Biochemist: Two sequences to begin with, each residue numbered by its place in its own chain.
Target, a BolA family transcriptional regulator from Buchnera aphidicola: MIIKKIKDILTSVLNVQIIKVFNQSKKHKLSSNYSHIKIVVVSDDFVNYNLLKRHKKIYHLLSECITQYKIHGIALHTYTIYEWKSKINKNLFSPKCIK
Starting binder, a nanobody: QVQLVESGGGLVQPGGSLRLSCAASGSISSIYTMGWYRQAPGEQRESVASMNAAGRTRYADSVKGRFTISRDNAKNTVALQMNSLKPEDTAVYYCHASIEVNDNYDPYWGQGTQVTVSS

The predicted pose of the binder on its target:
């Protein structure tokens, strides 16, 4: 399965804290096998990496998978643990008033 | 339900050693990253060391050469050997694990164990 394969590849090379992978292709188009994949990765391997370096690393790791499954687009969301906490607020501070 | 149980904290003099241990238990499909974070009063929680299931390690620069992470995948345990301890290492140390539950890897945290380095 493509979702499991992507998770397996990324978790074998990165020390991830969170990984979520969504196959969104079926929701939008009937004619394409794989038009859109969304990936959320939280890892402190990204400390000292700007967004470009993070995304380049992930595309490199997935290059064989992209070809094999004919993936047309990947929406990457990459965070350190600190960045993730700042975005979502943890169980200590539930975001009651959003934003 | 998943539970992380830490042990091994305490009071030690500068230059001393401590060994932290953490065991994960409960309904676990798999564990990917295990590791240690620490938080001093008034500071943000910071990564200390981690190891993925394949054995890849990561250390904060401030602990390289002094701390060693080890992991027993069969027992779902992680340990941190802390040598040459300094007052700056004083913090609450938290066990962390990225654990698969219902097809997602999410972070789980222990309750923390106090490490105090003081004469």
Where do they meet?

Structural biologist: The target's site is centred on the stretch from T11 to I19, which runs from a helix through the loop L14, N15 and V16 into a strand. D8, D44, D45, I81 and Y82 lie around it, with L92, F93, C97 and I98 further along the chain. In the starting design, binder CDR1 and CDR2 cover T11 to N15 and reach D45, while CDR3 lies along V16 to I19. These structures and outcomes are all computed, not measured, so every statement about binding here is a prediction.

Biochemist: Take T33V/S98H/Y105S. T33 is in CDR1; the other two are in CDR3. What do they do, and what happens?

Structural biologist: Predicted binding is weaker, and the start remains the best design so far. Before the swaps, T33 packs against target N15 and hydrogen-bonds to the backbone of V16, S98 bonds to the backbone of V16 and Q17, and Y105 packs on I19. The variant's modelled pose is too uncertain to show what replaces those contacts. Valine cannot make threonine's side-chain hydrogen bond, which may matter, but the three swaps can't be separated.

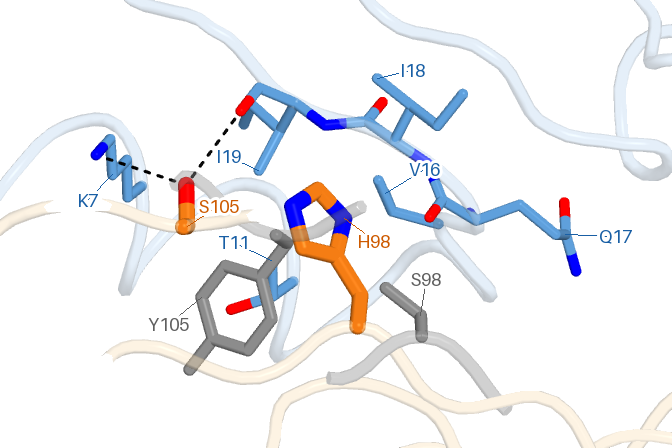
S98H and Y105S near target residues V16, Q17 and I19, with the old side chains in gray, the new ones in orange and the target in blue. Each close-up shows one of several predicted models, with close polar atoms joined by dashes; the discussion ignores those that don't recur across predictions.

Biochemist: Now R58N, in CDR2. What is R58 touching?

Structural biologist: The modelled interface deteriorates with this swap, so R58 stays. The arginine packs on target D44 and D45, forms a salt bridge with D45 and hydrogen-bonds to the backbone of D44. N58 has no reliably modelled contacts to compare. My inference is that a smaller polar side chain covers the two aspartates poorly.

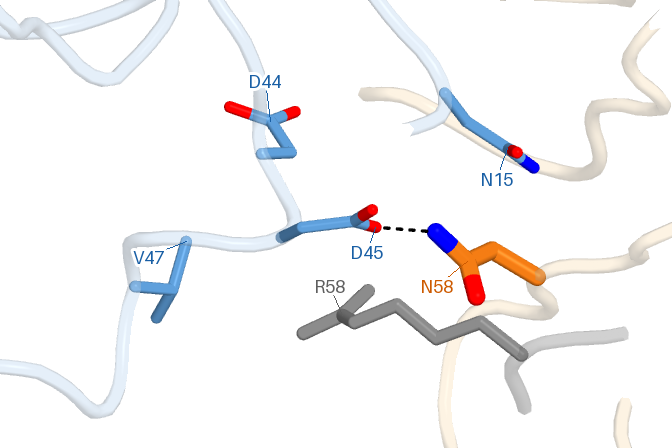
R58N beside target residues D44 and D45.

Biochemist: A53R/A54V/P107L changes two CDR2 neighbours and one CDR3 residue. How does that fare?

Structural biologist: Computed binding goes up, and all three swaps are carried forward. A53 had no steady contact; R53 forms a salt bridge with target D8 and hydrogen-bonds to T11. A54 hardly reached S12, whereas V54 packs against it. P107 sat on I18, and L107 packs on Q17 and I81 instead. Opposite charges at R53 and D8 probably help, but this variant doesn't show how much each swap contributes.

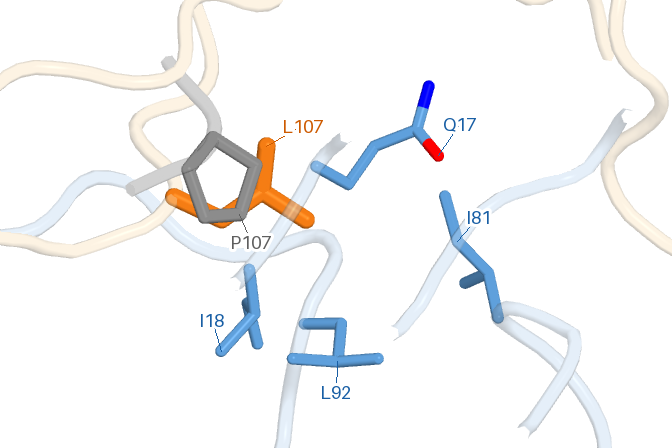
P107L near target residues Q17, I18 and I81.

Biochemist: On that new background, R58S. Serine is smaller still.

Structural biologist: Predicted binding is much weaker, and R58 is kept. The arginine's packing on D44 and D45 and its salt bridge with D45 are again what is at stake, and again the variant's own contacts can't be read with confidence. Serine probably has too little side chain to cover that surface.

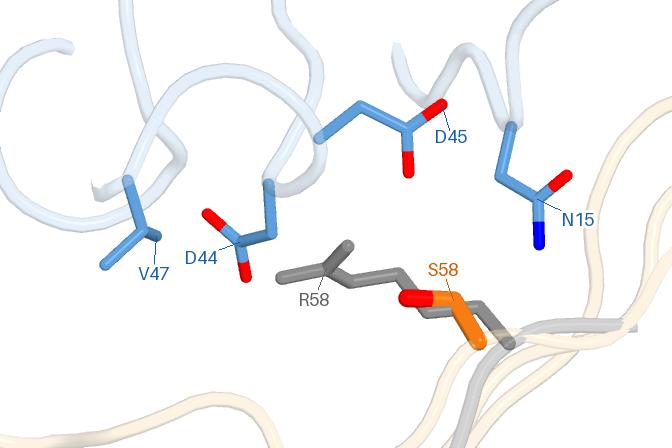
R58S beside target residues D44 and D45.

Biochemist: D106S, in CDR3. In the starting design, D106 forms a salt bridge with target K20.

Structural biologist: Computed binding is essentially unchanged, so D106 stays. By this point the salt bridge is gone: in the best design so far, D106 has no steady contact with the target. S106 only grazes Q17, while N52 gains a hydrogen bond to N15. A side chain with so little to do is probably easy to replace.

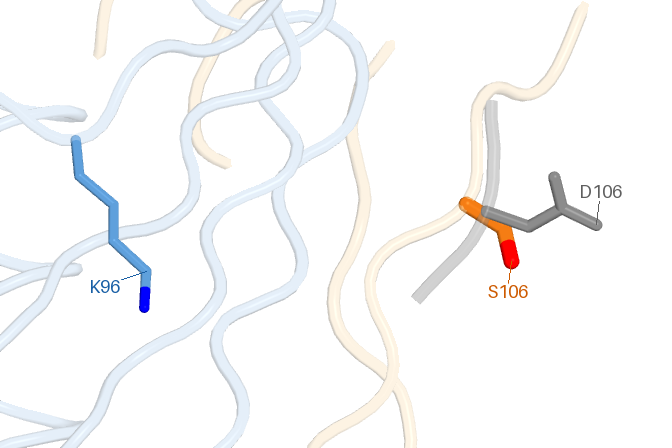
D106S, with target residue K96 drawn.

Biochemist: R53N puts a shorter, uncharged side chain where R53 meets D8.

Structural biologist: That variant has weaker predicted binding, and R53 remains. The salt bridge and hydrogen bonds to D8 and T11 disappear, leaving N53 with only a marginal contact to T11. V54 also stops packing on S12. New hydrogen bonds from S47 to D44 and from N52 to N15 don't make up the difference. Here position 53 changes alone, so arginine is favoured over asparagine, probably for its reach and charge.

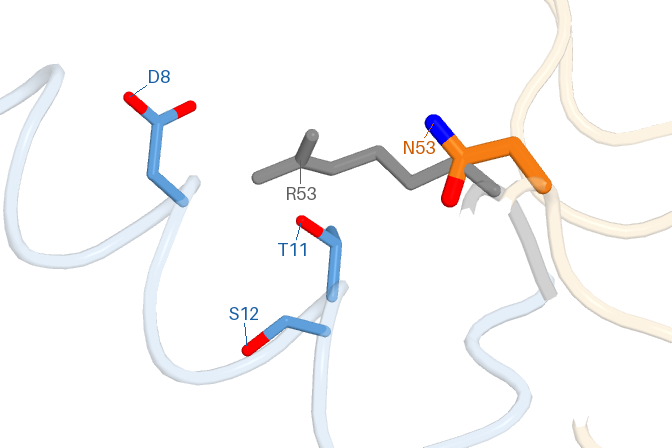
R53N near target residues D8, T11 and S12.

Biochemist: R58L removes the charge opposite D45 but leaves a fair-sized, greasy side chain.

Structural biologist: The modelled interface improves, and L58 joins the best design so far. The salt bridge with D45 and the hydrogen bond to D44's backbone are lost, yet L58 still packs on both aspartates. H96 also regains packing on Q17. Taken with the asparagine and serine variants, this suggests that nonpolar bulk serves here better than a small polar group, and that the charge isn't essential.

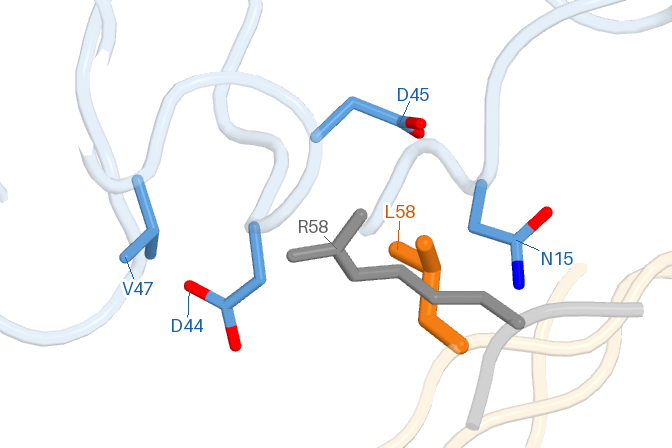
R58L beside target residues D44 and D45.

Biochemist: D103S, in CDR3. D103 bonds to target K7, doesn't it?

Structural biologist: It does, but through its backbone, and predicted binding holds level after the swap. S103 makes the same backbone hydrogen bond to K7. That probably explains why the side chain matters little. D103 is retained.

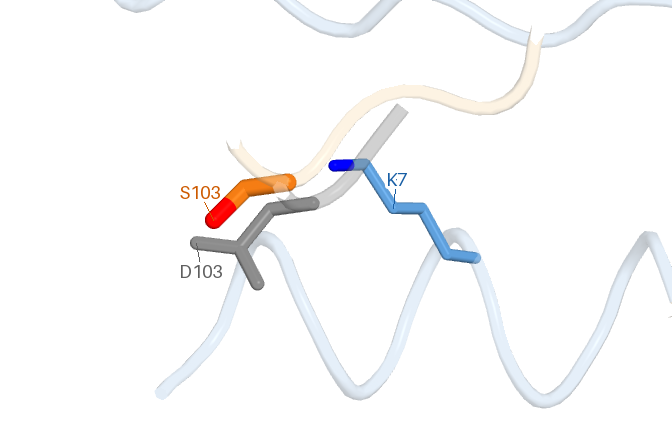
D103S near target residue K7.

Biochemist: Y32L, in CDR1. Y32 hydrogen-bonds to the backbone of T11, S12 and L14, and packs on T11 and V16.

Structural biologist: Computed binding goes up, so L32 is carried forward. It keeps the packing on T11 but gives up the hydrogen bonds and the contact with V16. Q44 loses a hydrogen bond to Y82 and H96 its packing on Q17, while R53 now packs on T11 and S12. That new packing may compensate in part, but the contacts don't fully explain the gain.

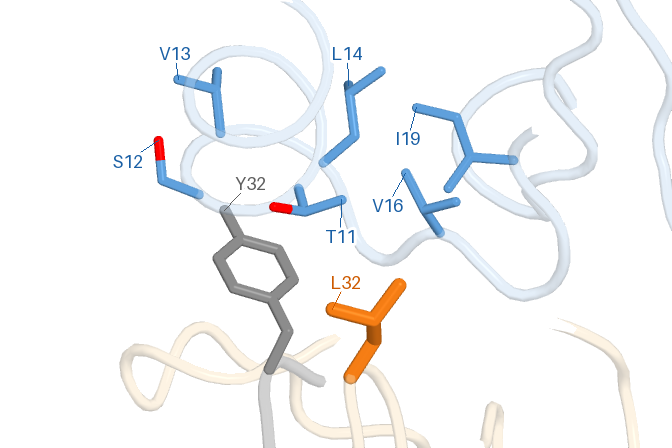
Y32L near target residues T11, S12, L14 and V16.

Biochemist: T33S keeps the hydroxyl and drops a methyl group.

Structural biologist: Predicted binding is weaker, and T33 stays. S33 still hydrogen-bonds to the backbone of V16 but no longer packs on N15, and R53 loses its packing on T11. The missing methyl is the likeliest reason, since the hydrogen bond survives.

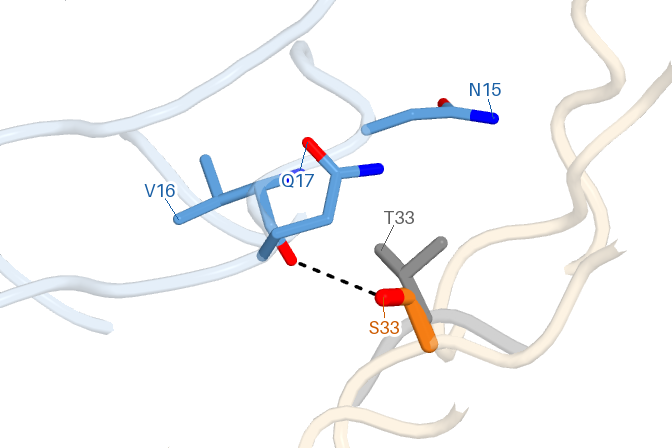
T33S near target residues N15 and V16.

Biochemist: N52R puts a long, charged side chain in the middle of CDR2. What does N52 do now?

Structural biologist: The modelled interface deteriorates badly, and N52 is kept. Its side chain hydrogen-bonds to the backbone of T11, S12 and L14 and packs on N15. R52's contacts can't be modelled with confidence. The larger side chain may simply not fit where asparagine sits.

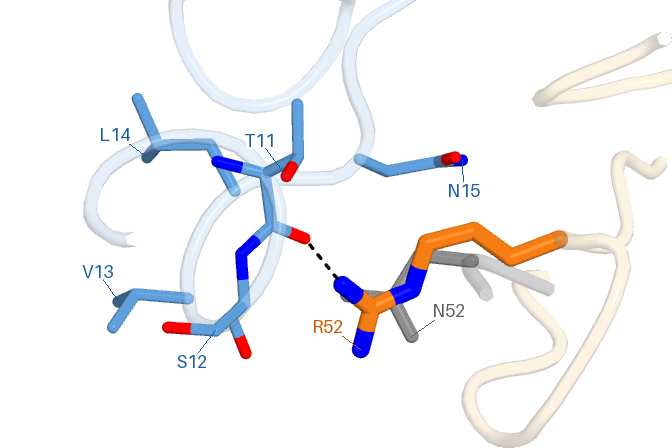
N52R near target residues T11, S12, L14 and N15.

Biochemist: R53A/L58R/D103G returns two positions to their starting residues and puts glycine at 103.

Structural biologist: Computed binding goes down, so none of the three is adopted. A53 loses R53's contacts with D8, T11 and S12. R58 regains its salt bridge with D45 but packs only on D44. G103 makes a backbone hydrogen bond to K7, and N52, N104 and Y105 gain contacts with N15, K20 and I19. Losing R53 probably hurts, though the blame can't be divided among the swaps.

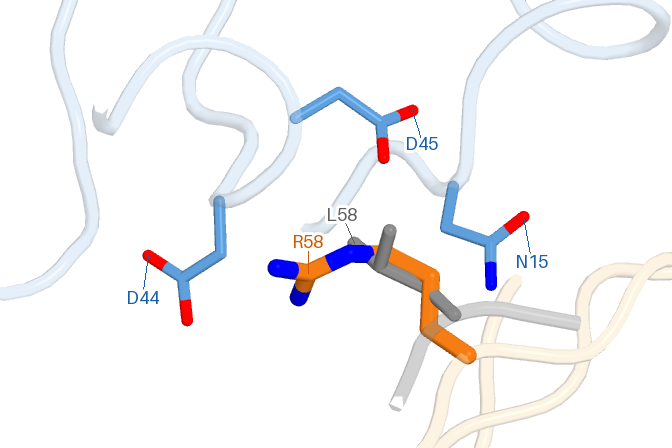
L58R near target residues D44 and D45.

Biochemist: R56D reverses the charge at a CDR2 residue that forms a salt bridge with D45.

Structural biologist: Predicted binding is far weaker, and R56 stays. Its side chain also hydrogen-bonds to N15 and to the backbone of V13, and packs on V13. D56 keeps only the backbone hydrogen bond to N15. Placing a negative side chain near D45 probably adds repulsion to those losses.

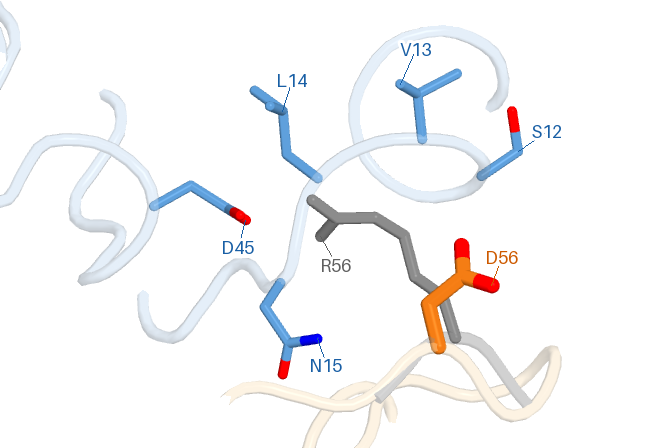
R56D near target residues V13, N15 and D45.

Biochemist: And R56Q, which is neutral but still fairly long?

Structural biologist: The modelled interface again deteriorates badly, so R56 is retained. Q56 still packs on V13 and keeps the backbone hydrogen bond to N15, but the salt bridge and the side-chain hydrogen bonds are gone. N52 also loses its bonds to the backbone of T11 and S12. Partial packing is apparently no substitute for arginine's positive charge.

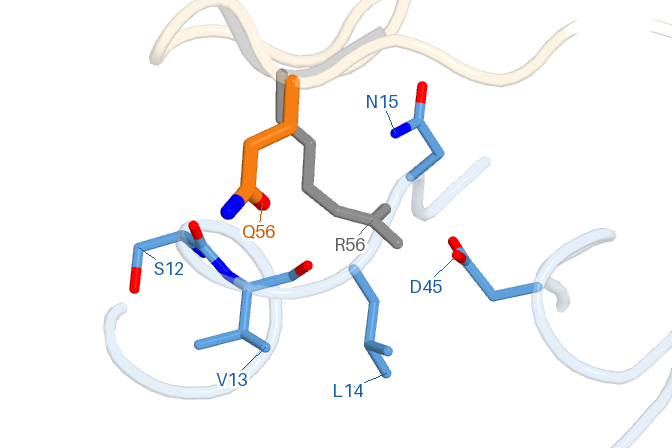
R56Q near target residues V13, N15 and D45.

Biochemist: N52K tries a different long, positive side chain at 52.

Structural biologist: Computed binding drops sharply, and N52 stays. The asparagine's hydrogen bonds to the backbone of T11, S12 and L14 are at risk, but K52's contacts can't be read reliably. Size is again a plausible problem.

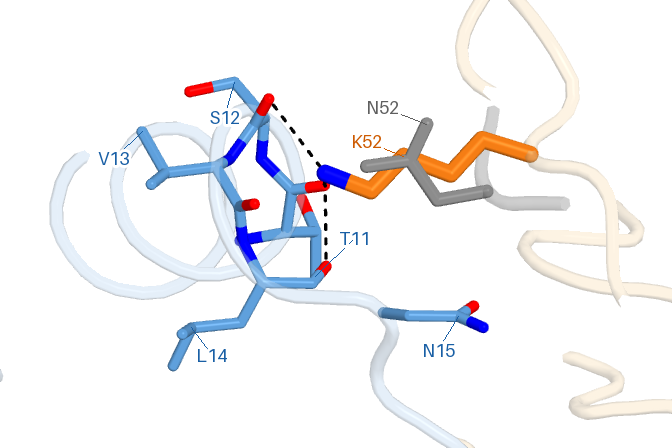
N52K near target residues T11, S12, L14 and N15.

Biochemist: N52W is bulky too, but aromatic and uncharged.

Structural biologist: Predicted binding is much weaker here as well, so N52 is kept. No dependable contacts are modelled for W52. As arginine, lysine and tryptophan share bulk but not charge, size is the simpler inference.

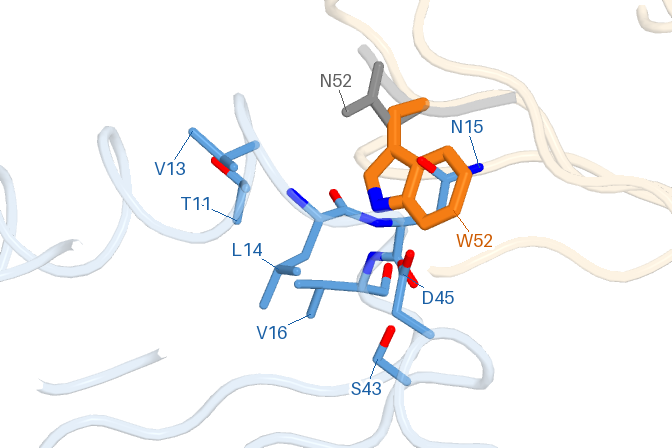
N52W, laid onto the earlier design's pose, near target residues T11, L14 and N15.

Biochemist: S98A, in CDR3, takes away the hydroxyl that bonds to the backbone of V16 and Q17.

Structural biologist: The modelled interface comes out about even, and S98 stays. A98 loses those hydrogen bonds but still packs on Q17. N52 gains a hydrogen bond to N15 and H96 packs on Q17, though R53 lets go of T11. Those gains may offset the losses.

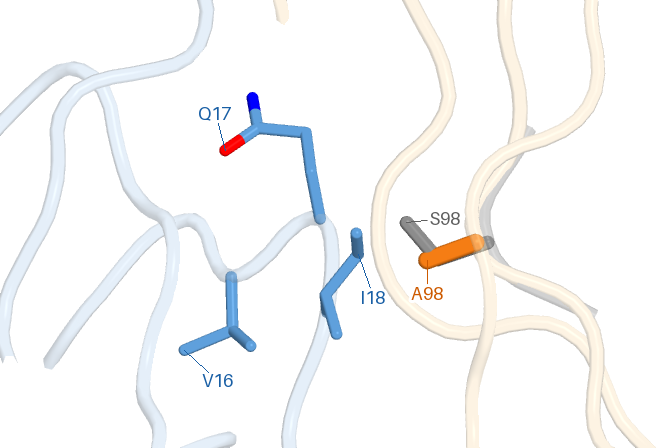
S98A near target residues V16 and Q17.

Biochemist: So where does that leave the design?

Structural biologist: The overall best carries Y32L/A53R/A54V/R58L/P107L, and its predicted binding is far stronger than the start's. Confidence in the modelled interface is only moderate, and whether it really binds is unknown.
Final binder: QVQLVESGGGLVQPGGSLRLSCAASGSISSILTMGWYRQAPGEQRESVASMNRVGRTLYADSVKGRFTISRDNAKNTVALQMNSLKPEDTAVYYCHASIEVNDNYDLYWGQGTQVTVSS

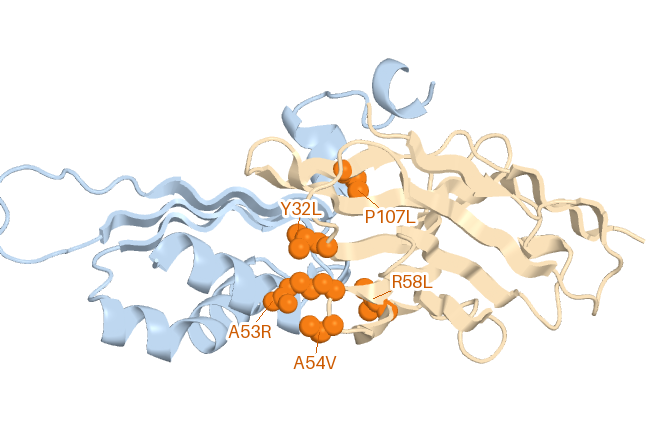
The whole final complex, with the target in pale blue, the binder in pale orange and the side chains that differ from the start as orange spheres.

Biochemist: What does this target want from a binder?

Structural biologist: The predictions favor a CDR2 built closely around T11 to N15. Position 52 wants a compact asparagine that can bond to the target's backbone; large side chains there are best avoided. Position 56 wants arginine, near D45 and N15, and neither a neutral nor a negative replacement suffices. Position 53 favors arginine, reaching D8 and T11.

At 58, leucine packing on D44 and D45 is favored over arginine, while small polar residues are to be avoided. In CDR1, leucine does better than tyrosine at 32, and threonine better than serine at 33, where both its methyl and its hydroxyl seem useful. V54 and L107 arrived together with R53, so their separate value remains open. The side chains at 98, 103 and 106 tolerate the small replacements tried singly, which makes them weaker places to look for gains.